Engineer: The target is the primase-like DNA-binding domain-containing protein from Hyphomicrobium, possibly one domain of it. The binder is a nanobody. I number each chain sequentially.

Target sequence: MGDKVEELGWQVATFAADRLHPDEYSCVGSSAVWEAYLAWCRERHAVPLAFAVFHNEFEKVAEAVGMKRRQVGAHVNYDGVRVESTVTA

Starting nanobody: EVQLVESGGGLVQPGGSLRLSCAASGYTFSAYSNGWYRQAPGKGREFVAAISDRGGTIYADSVKGRFTISRDNSKNTVYLQMNSLRAEDTAVYYCAASDGSGPYLAYWGQGTQVTVSS

The predicted pose of the binder on its target:
Amino acid sequence: MGDKVEELGWQVATFAADRLHPDEYSCVGSSAVWEAYLAWCRERHAVPLAFAVFHNEFEKVAEAVGMKRRQVGAHVNYDGVRVESTVTA
Amino acid sequence: EVQLVESGGGLVQPGGSLRLSCAASGYTFSAYSNGWYRQAPGKGREFVAAISDRGGTIYADSVKGRFTISRDNSKNTVYLQMNSLRAEDTAVYYCAASDGSGPYLAYWGQGTQVTVSS
């Protein structure tokens, strides 16, 4: 079935649409992104991807939408974006 | 049974506009995230835009400022307004939806062809 699309990238793109917001004065680390993703999944009763799979798919989304990736030692930061980890009233 | 039906594709000249629609049925539309991917001849599938159940949007860098994703919960429909079209926008455009239960439950439409040619 050659019509099936990579569904994993889709979940990550929709997470990004909901929780990542442009903000030229902010940056966010890959661990904070991961924690926000897990919270997003819990709120939606979704089964989260394994960390390595999520990270790989998120890097593709980040590149596609023009986030500026910066390696800082063992960590990755994304400049010009803030992350919303949970929805508050 | 979940169905996503795209429409609005066609042939258009550079600089023109098209509005794609994706009619959704078989699920609680307001609880889903929706979006668009495209696949150009000789290329892999490319992310275009997504809209969350809360109305947050994200766009591929290549379409920012030209394309607008929106949705109308009363009509169970997702839209992609495409302005200032270019030859490189030529592709089959796919509507997608996710219920959030896991990556294996995402749904896709059959696609609608958009051709931008002078």

How does the starting design sit?

Analyst: Everything here, poses and outcomes alike, comes from computed predictions; nothing has been measured at the bench. In the model, the nanobody covers target helices rich in alanine, plus nearby loops. From CDR2, I58 lies against the target's A16, A17 and V65, S52 hydrogen-bonds to D18, R54 forms salt bridges with D18 and E84, and D53 pairs with R44. Around the target's W10 sit A50, Y37 from the framework, and A96 and S98 from CDR3. S33 in CDR1 meets T14, and framework F47 covers A13 and V65.

Engineer: The first step is A96I, in CDR3. The old alanine rests on the target's W10. Would the binder bind better or worse after A96I?

Analyst: Better, by prediction, so I96 joins the template. The isoleucine still sits on W10, and the binder's S98 now hydrogen-bonds to that tryptophan. Probably the larger greasy side chain covers the aromatic surface more fully.

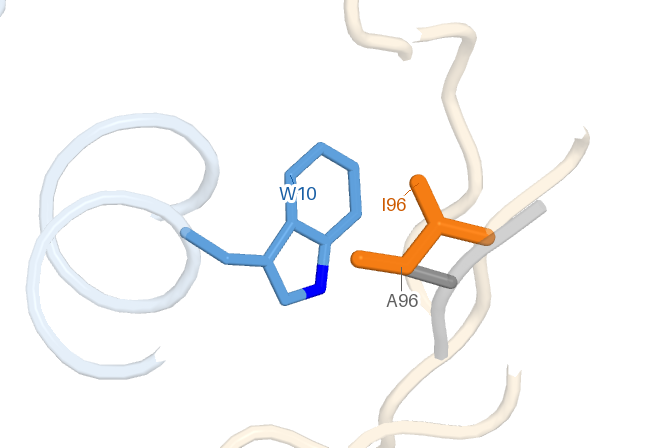
Close-up of A96I beside the target's W10, with the old side chain in gray, the new one in orange and the target residue in blue. Each close-up shows one of several predicted models, with close polar atoms joined by dashes; the text counts only contacts that most of the models share.

Engineer: Next is S52N in CDR2. S52 touches the target's A17 and D18 and hydrogen-bonds to D18. Would the S52N variant hurt the binder's grip on the target?

Analyst: Yes, it is predicted to weaken binding by a large margin, so the template keeps S52. The model finds no reliable placement for N52. Asparagine can also hydrogen-bond, so polarity alone doesn't account for the drop, and the contacts don't explain it.

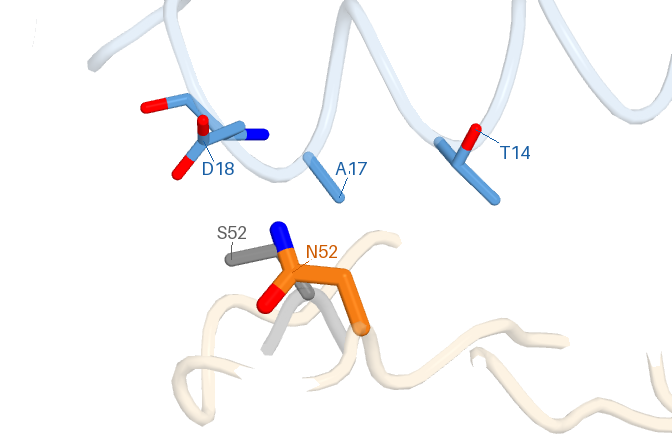
Close-up of S52N with the target's T14, A17 and D18.

Engineer: This step pairs A50G in CDR2 with A97P in CDR3. A50 lies against the target's W10, while A97 only grazes it. Keep or toss, binding-wise?

Analyst: Toss; predicted binding is far worse, and the template is unchanged. Neither new residue settles into a dependable position. Glycine gives up the methyl group that met W10, and proline stiffens the CDR3 backbone. Either could contribute, but the pair can't be separated.

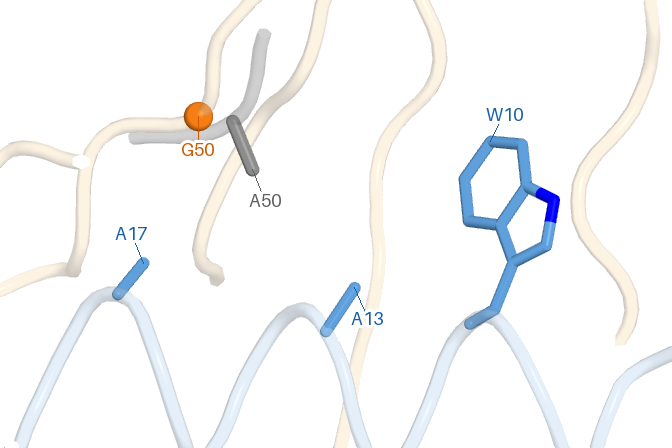
Close-up of A50G with the target's W10, A13 and A17.

Engineer: Now G56S in CDR2 together with I96A, which restores the original alanine. G56 lightly brushes the target's A17, and I96 covers W10. Could you give me your verdict: a help, a hindrance, or neither?

Analyst: A hindrance, and a large one in the predictions. The template holds on to G56 and I96. The model can't place either replacement with confidence. Losing bulk over W10 plausibly hurts, but this step doesn't show how much S56 adds.

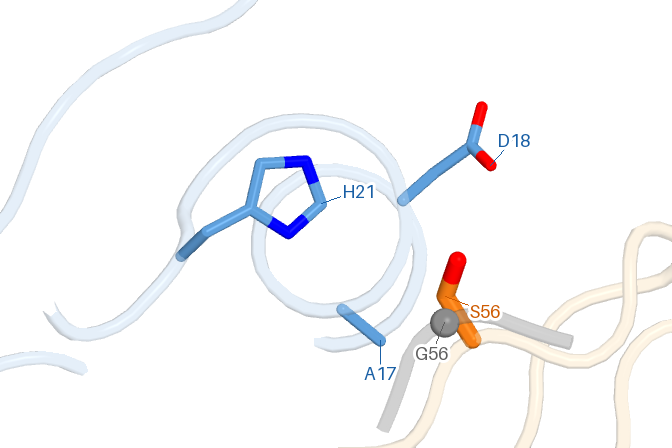
Close-up of G56S with the target's A17, D18 and H21.

Engineer: G56S returns, this time with R54Q. In the template, R54 forms salt bridges with the target's D18 and E84, hydrogen-bonds to D18's backbone and lies along V87, though it also sits near the like-charged R19. Better or worse?

Analyst: Far worse, according to the model, so both mutations are dropped. Q54 merely skims D18 and R19. S56 does gain a hydrogen bond to D18, but the neighboring S52 loses its contacts with A17 and D18. The likeliest reason is that neutral glutamine can't replace arginine's salt bridges, though S56 may share the blame.

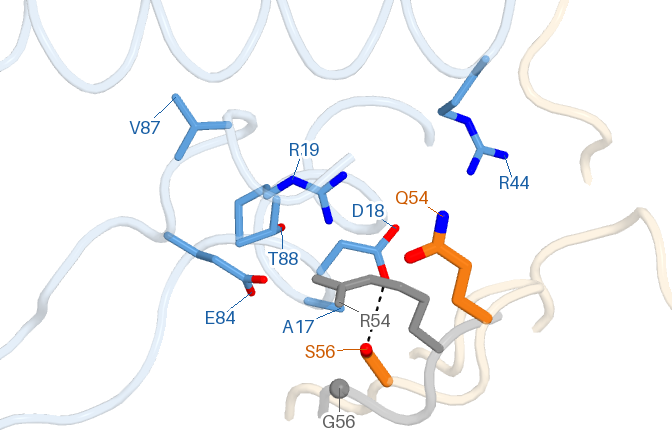
Close-up of R54Q and G56S with the target's A17, D18, R19, R44, E84, V87 and T88.

Engineer: What about G56V with Y59H, both in CDR2? G56 brushes the target's A17 and Y59 brushes V65. Would the pair hurt the binder's grip?

Analyst: Yes, it would weaken predicted binding severely, and the template stays put. Neither side chain gets a trustworthy placement. Valine makes the backbone less flexible than glycine does, which may matter, but Y59H changes at the same time.

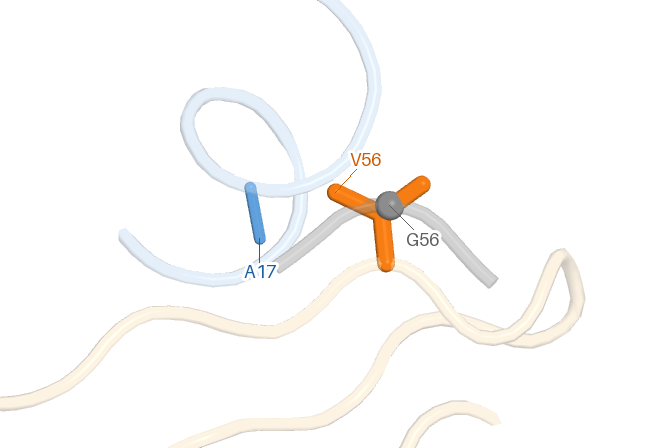
Close-up of G56V with the target's A17.

Engineer: Position 52 again: S52R, joined by P103M in CDR3. S52 contacts the target's A17 and hydrogen-bonds to D18; P103 rests on L49. Keep or toss?

Analyst: Either; predicted binding is about the same, so the template isn't replaced. R52 reaches T14, A17 and D18 and forms a salt bridge with D18. Meanwhile D53 loses its salt bridge with R44, R54 loses its hydrogen bond to D18's backbone, and M103 leaves L49 for a faint touch on Q11. The new charge pairing may be offset by these losses.

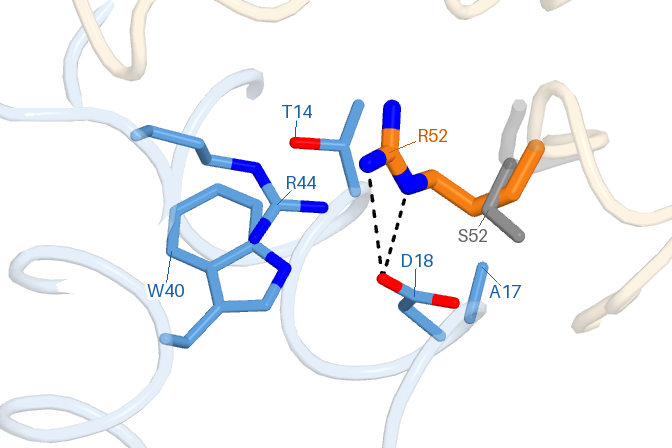
Close-up of S52R with the target's T14, A17, D18, W40 and R44.

Engineer: I58F comes with I96A. I58 nestles against the target's A16, A17 and V65, and I96 covers W10. A help, a hindrance, or neither?

Analyst: A hindrance, with a large predicted loss. The template keeps both isoleucines. No firm pose emerges for F58 or A96. Phenylalanine may be too bulky for this alanine-lined patch, but I96A also removes bulk from W10.

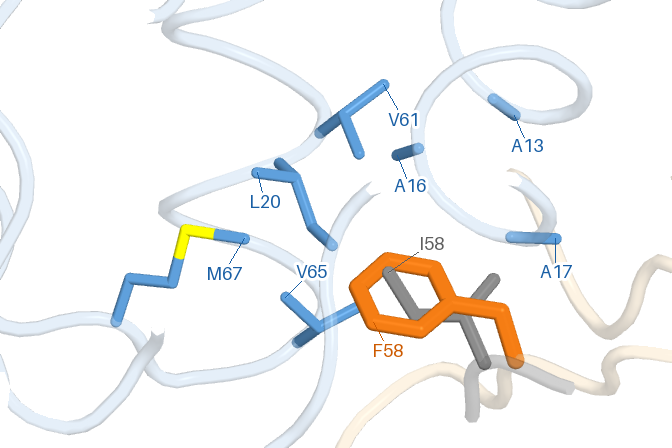
Close-up of I58F with the target's A13, A16, A17, L20, V61, V65 and M67.

Engineer: I58M goes in alone, so it tests the same patch of A16, A17 and V65 cleanly. Better or worse?

Analyst: Neither; the prediction is similar, and the template remains as it is. M58 keeps all three contacts and adds the target's L20, while R54 loses its contact with V87. Methionine is also greasy, which probably lets it stand in for isoleucine.

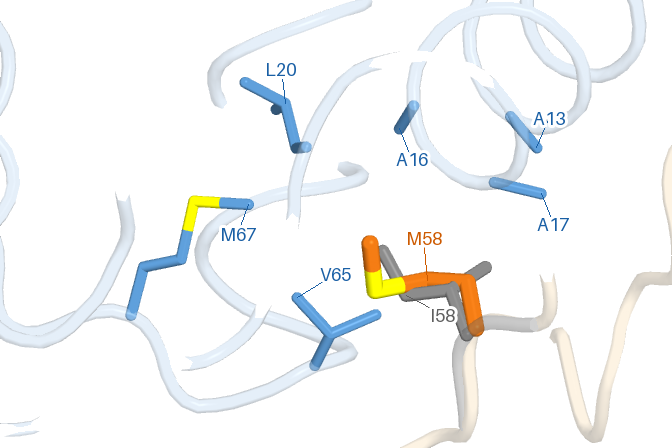
Close-up of I58M with the target's A13, A16, A17, L20, V65 and M67.

Engineer: I96A is back, now with Y104F in CDR3. I96 covers the target's W10 and Y104 lies on L8. Would this hurt the grip?

Analyst: Yes, predicted binding is worse, so neither mutation is carried forward. A96 makes only slight contact with W10, whereas F104 still rests on L8. That points toward the lost bulk at 96, without proving it.

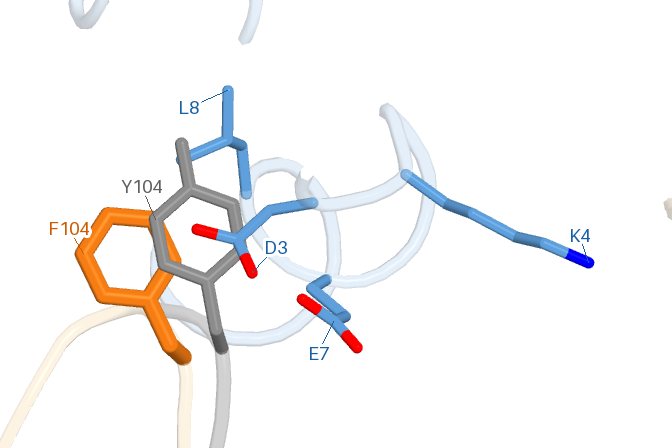
Close-up of Y104F with the target's D3, K4, E7 and L8.

Engineer: S52R now meets I58V. S52 hydrogen-bonds to the target's D18, and I58 fills the A16, A17 and V65 patch. Keep or toss?

Analyst: Toss; predicted binding is far worse, and the template is untouched. The model commits to no position for either residue. S52R held level beside P103M, so the smaller valine is a suspect, but the combination itself could be the problem.

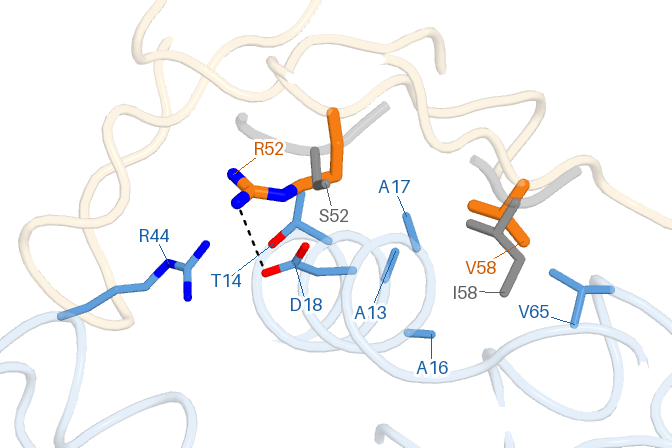
Close-up of S52R and I58V with the target's A13, T14, A16, A17, D18, R44 and V65.

Engineer: A50K is next, with Y104F. A50 sits on the target's W10 and Y104 on L8. Your verdict?

Analyst: A hindrance, and again a large one by prediction; the template stands. K50 touches W10, A13 and T14, and F104 shifts to E6, G9 and E57. R54 also gains a salt bridge with E43. However, F47 loses A13, and S52 loses A17 and D18. A long, charged lysine probably disturbs this close-packed spot, though Y104F is along for the ride.

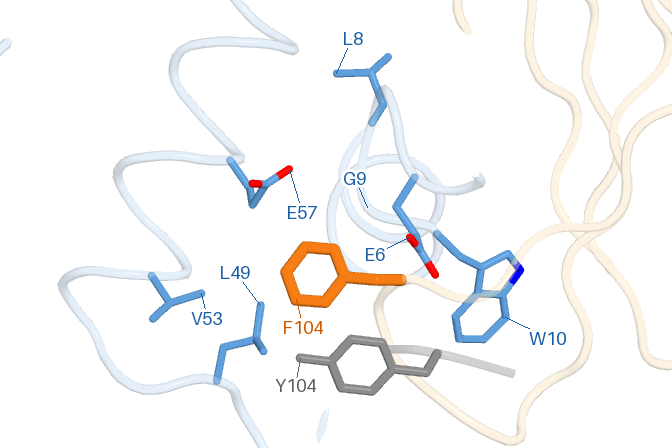
Close-up of Y104F with the target's E6, L8, G9, W10, L49, V53 and E57.

Engineer: Now G56D with A97D. G56 brushes the target's A17, and A97 grazes W10. Better or worse?

Analyst: Far worse, as modelled, so the template keeps G56 and A97. D56 touches H21 but sits near D18 and E84, both also negative. D97 finds no lasting partner on the target. Although D99 gains a salt bridge with K4, S98 loses its hydrogen bond to W10. Repulsion at 56 is a reasonable suspect, but A97D isn't ruled out.

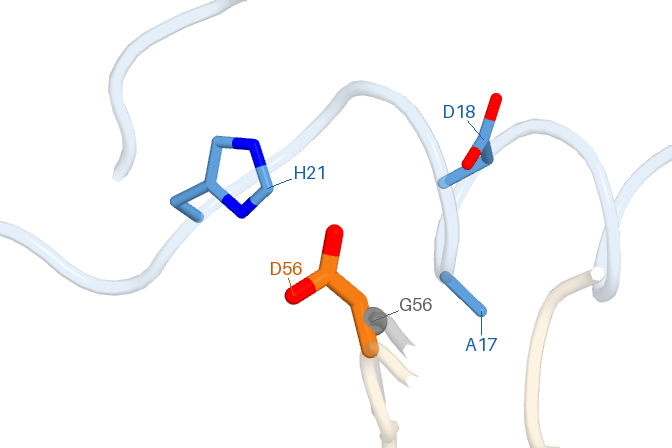
Close-up of G56D with the target's A17, D18 and H21.

Engineer: Two conservative swaps in CDR2: I58L and Y59F. I58 covers the target's A16, A17 and V65, and Y59 just reaches V65. Would they hurt the binder's grip?

Analyst: No, they are predicted to improve it, so L58 and F59 enter the template alongside I96. L58 now touches A13, A17 and V65, while F59 still only skims V65. Leucine's different branching may suit the patch, but the gain belongs to the pair.

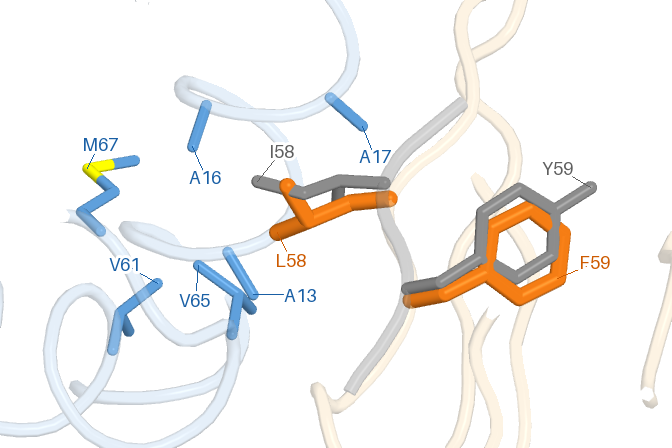
Close-up of I58L and Y59F with the target's A13, A16, A17, V61, V65 and M67.

Engineer: S33L in CDR1 goes in alone. S33 meets the target's T14. Keep or toss?

Analyst: Toss; predicted binding worsens, and S33 stays in the template. L33 touches T14, W40 and R44, so it gains contacts yet does worse. Putting a larger, greasy side chain beside a charged arginine may be the cost.

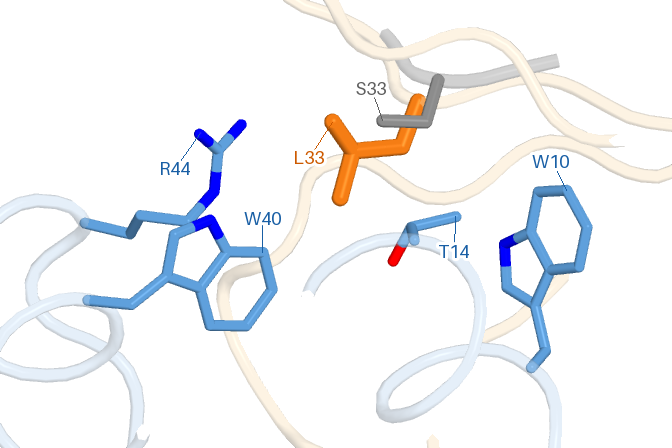
Close-up of S33L with the target's W10, T14, W40 and R44.

Engineer: S101D joins Y104F in CDR3. S101 barely reaches the target's K4. Y104 touches L8 and Q11, and its backbone hydrogen-bonds with E7's backbone. A help, a hindrance, or neither?

Analyst: A help, in the predictions, so D101 and F104 join the template. D101 hydrogen-bonds to the target's H45, and F104 moves onto W10 and Q11. G102 also gains a backbone hydrogen bond with R44. An acid near H45 and R44, and an aromatic ring by W10, both look favorable, but their shares can't be divided.

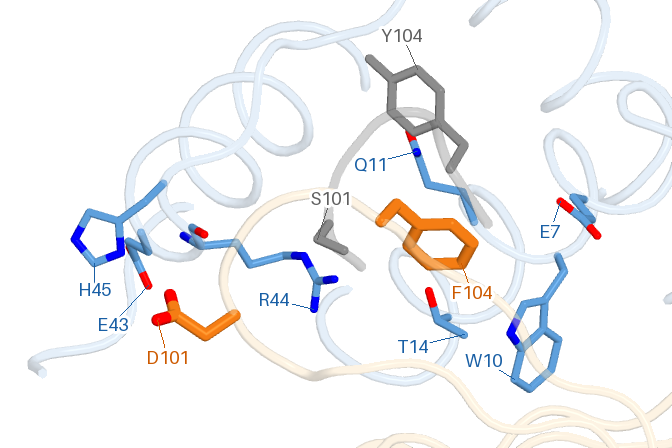
Close-up of Y104F and S101D with the target's E7, W10, Q11, T14, E43, R44 and H45.

Engineer: D101E keeps the charge and lengthens the side chain. D101 hydrogen-bonds to the target's H45. Better or worse?

Analyst: Neither; it should be similar, so D101 stays. E101 only skims R44 and H45, without the hydrogen bond. Keeping the negative charge may compensate.

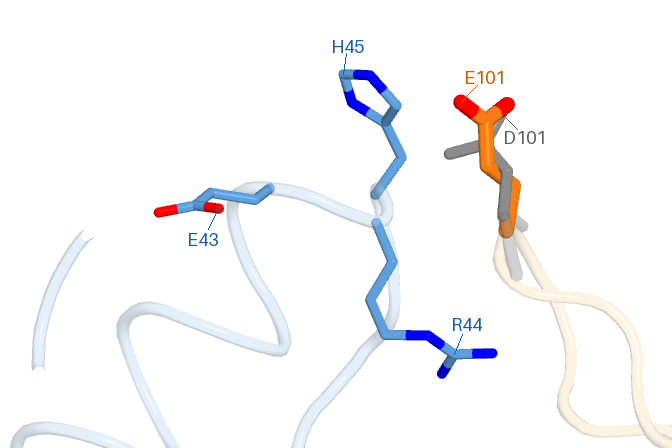
Close-up of D101E with the target's E43, R44 and H45.

Engineer: So where does the template end up?

Analyst: The overall best carries A96I, I58L, Y59F, S101D and Y104F. It is predicted to bind far better than the start, with a confidently modelled interface.

Final nanobody: EVQLVESGGGLVQPGGSLRLSCAASGYTFSAYSNGWYRQAPGKGREFVAAISDRGGTLFADSVKGRFTISRDNSKNTVYLQMNSLRAEDTAVYYCIASDGDGPFLAYWGQGTQVTVSS

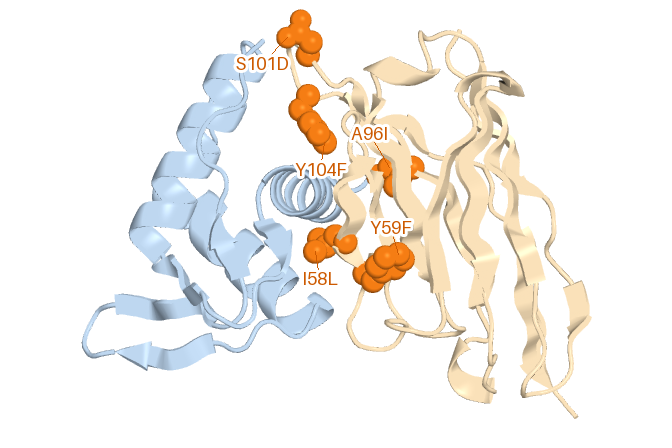
The whole final complex, with the target in pale blue, the binder in pale orange and the side chains that differ from the start as orange spheres.

Engineer: What does this target want from a binder?

Analyst: The predictions favor greasy bulk over the target's W10: isoleucine at 96 beats alanine when tested alone. Position 50 seems to want a small residue such as alanine; glycine and lysine both coincide with large losses, each with a partner mutation.

Position 58 wants a mid-sized greasy side chain for the alanine and V65 patch. Isoleucine and methionine perform alike, and leucine is in the best design. Be wary of phenylalanine and valine, though neither was tested alone.

Near D18 and E84, keep R54's positive charge. Serine suits 52; asparagine does badly alone, while arginine gives mixed results in pairs. Leave 56 as glycine, since serine, valine and aspartate all appear only in much weaker combinations. Keep 33 small and polar.

Near H45 and R44, an acid at 101 looks suitable, with aspartate and glutamate about equal. Phenylalanine at 104 works beside D101, but its own effect is unresolved. Above all, don't just count contacts: K50 and L33 both gain some, and both variants are predicted to bind worse.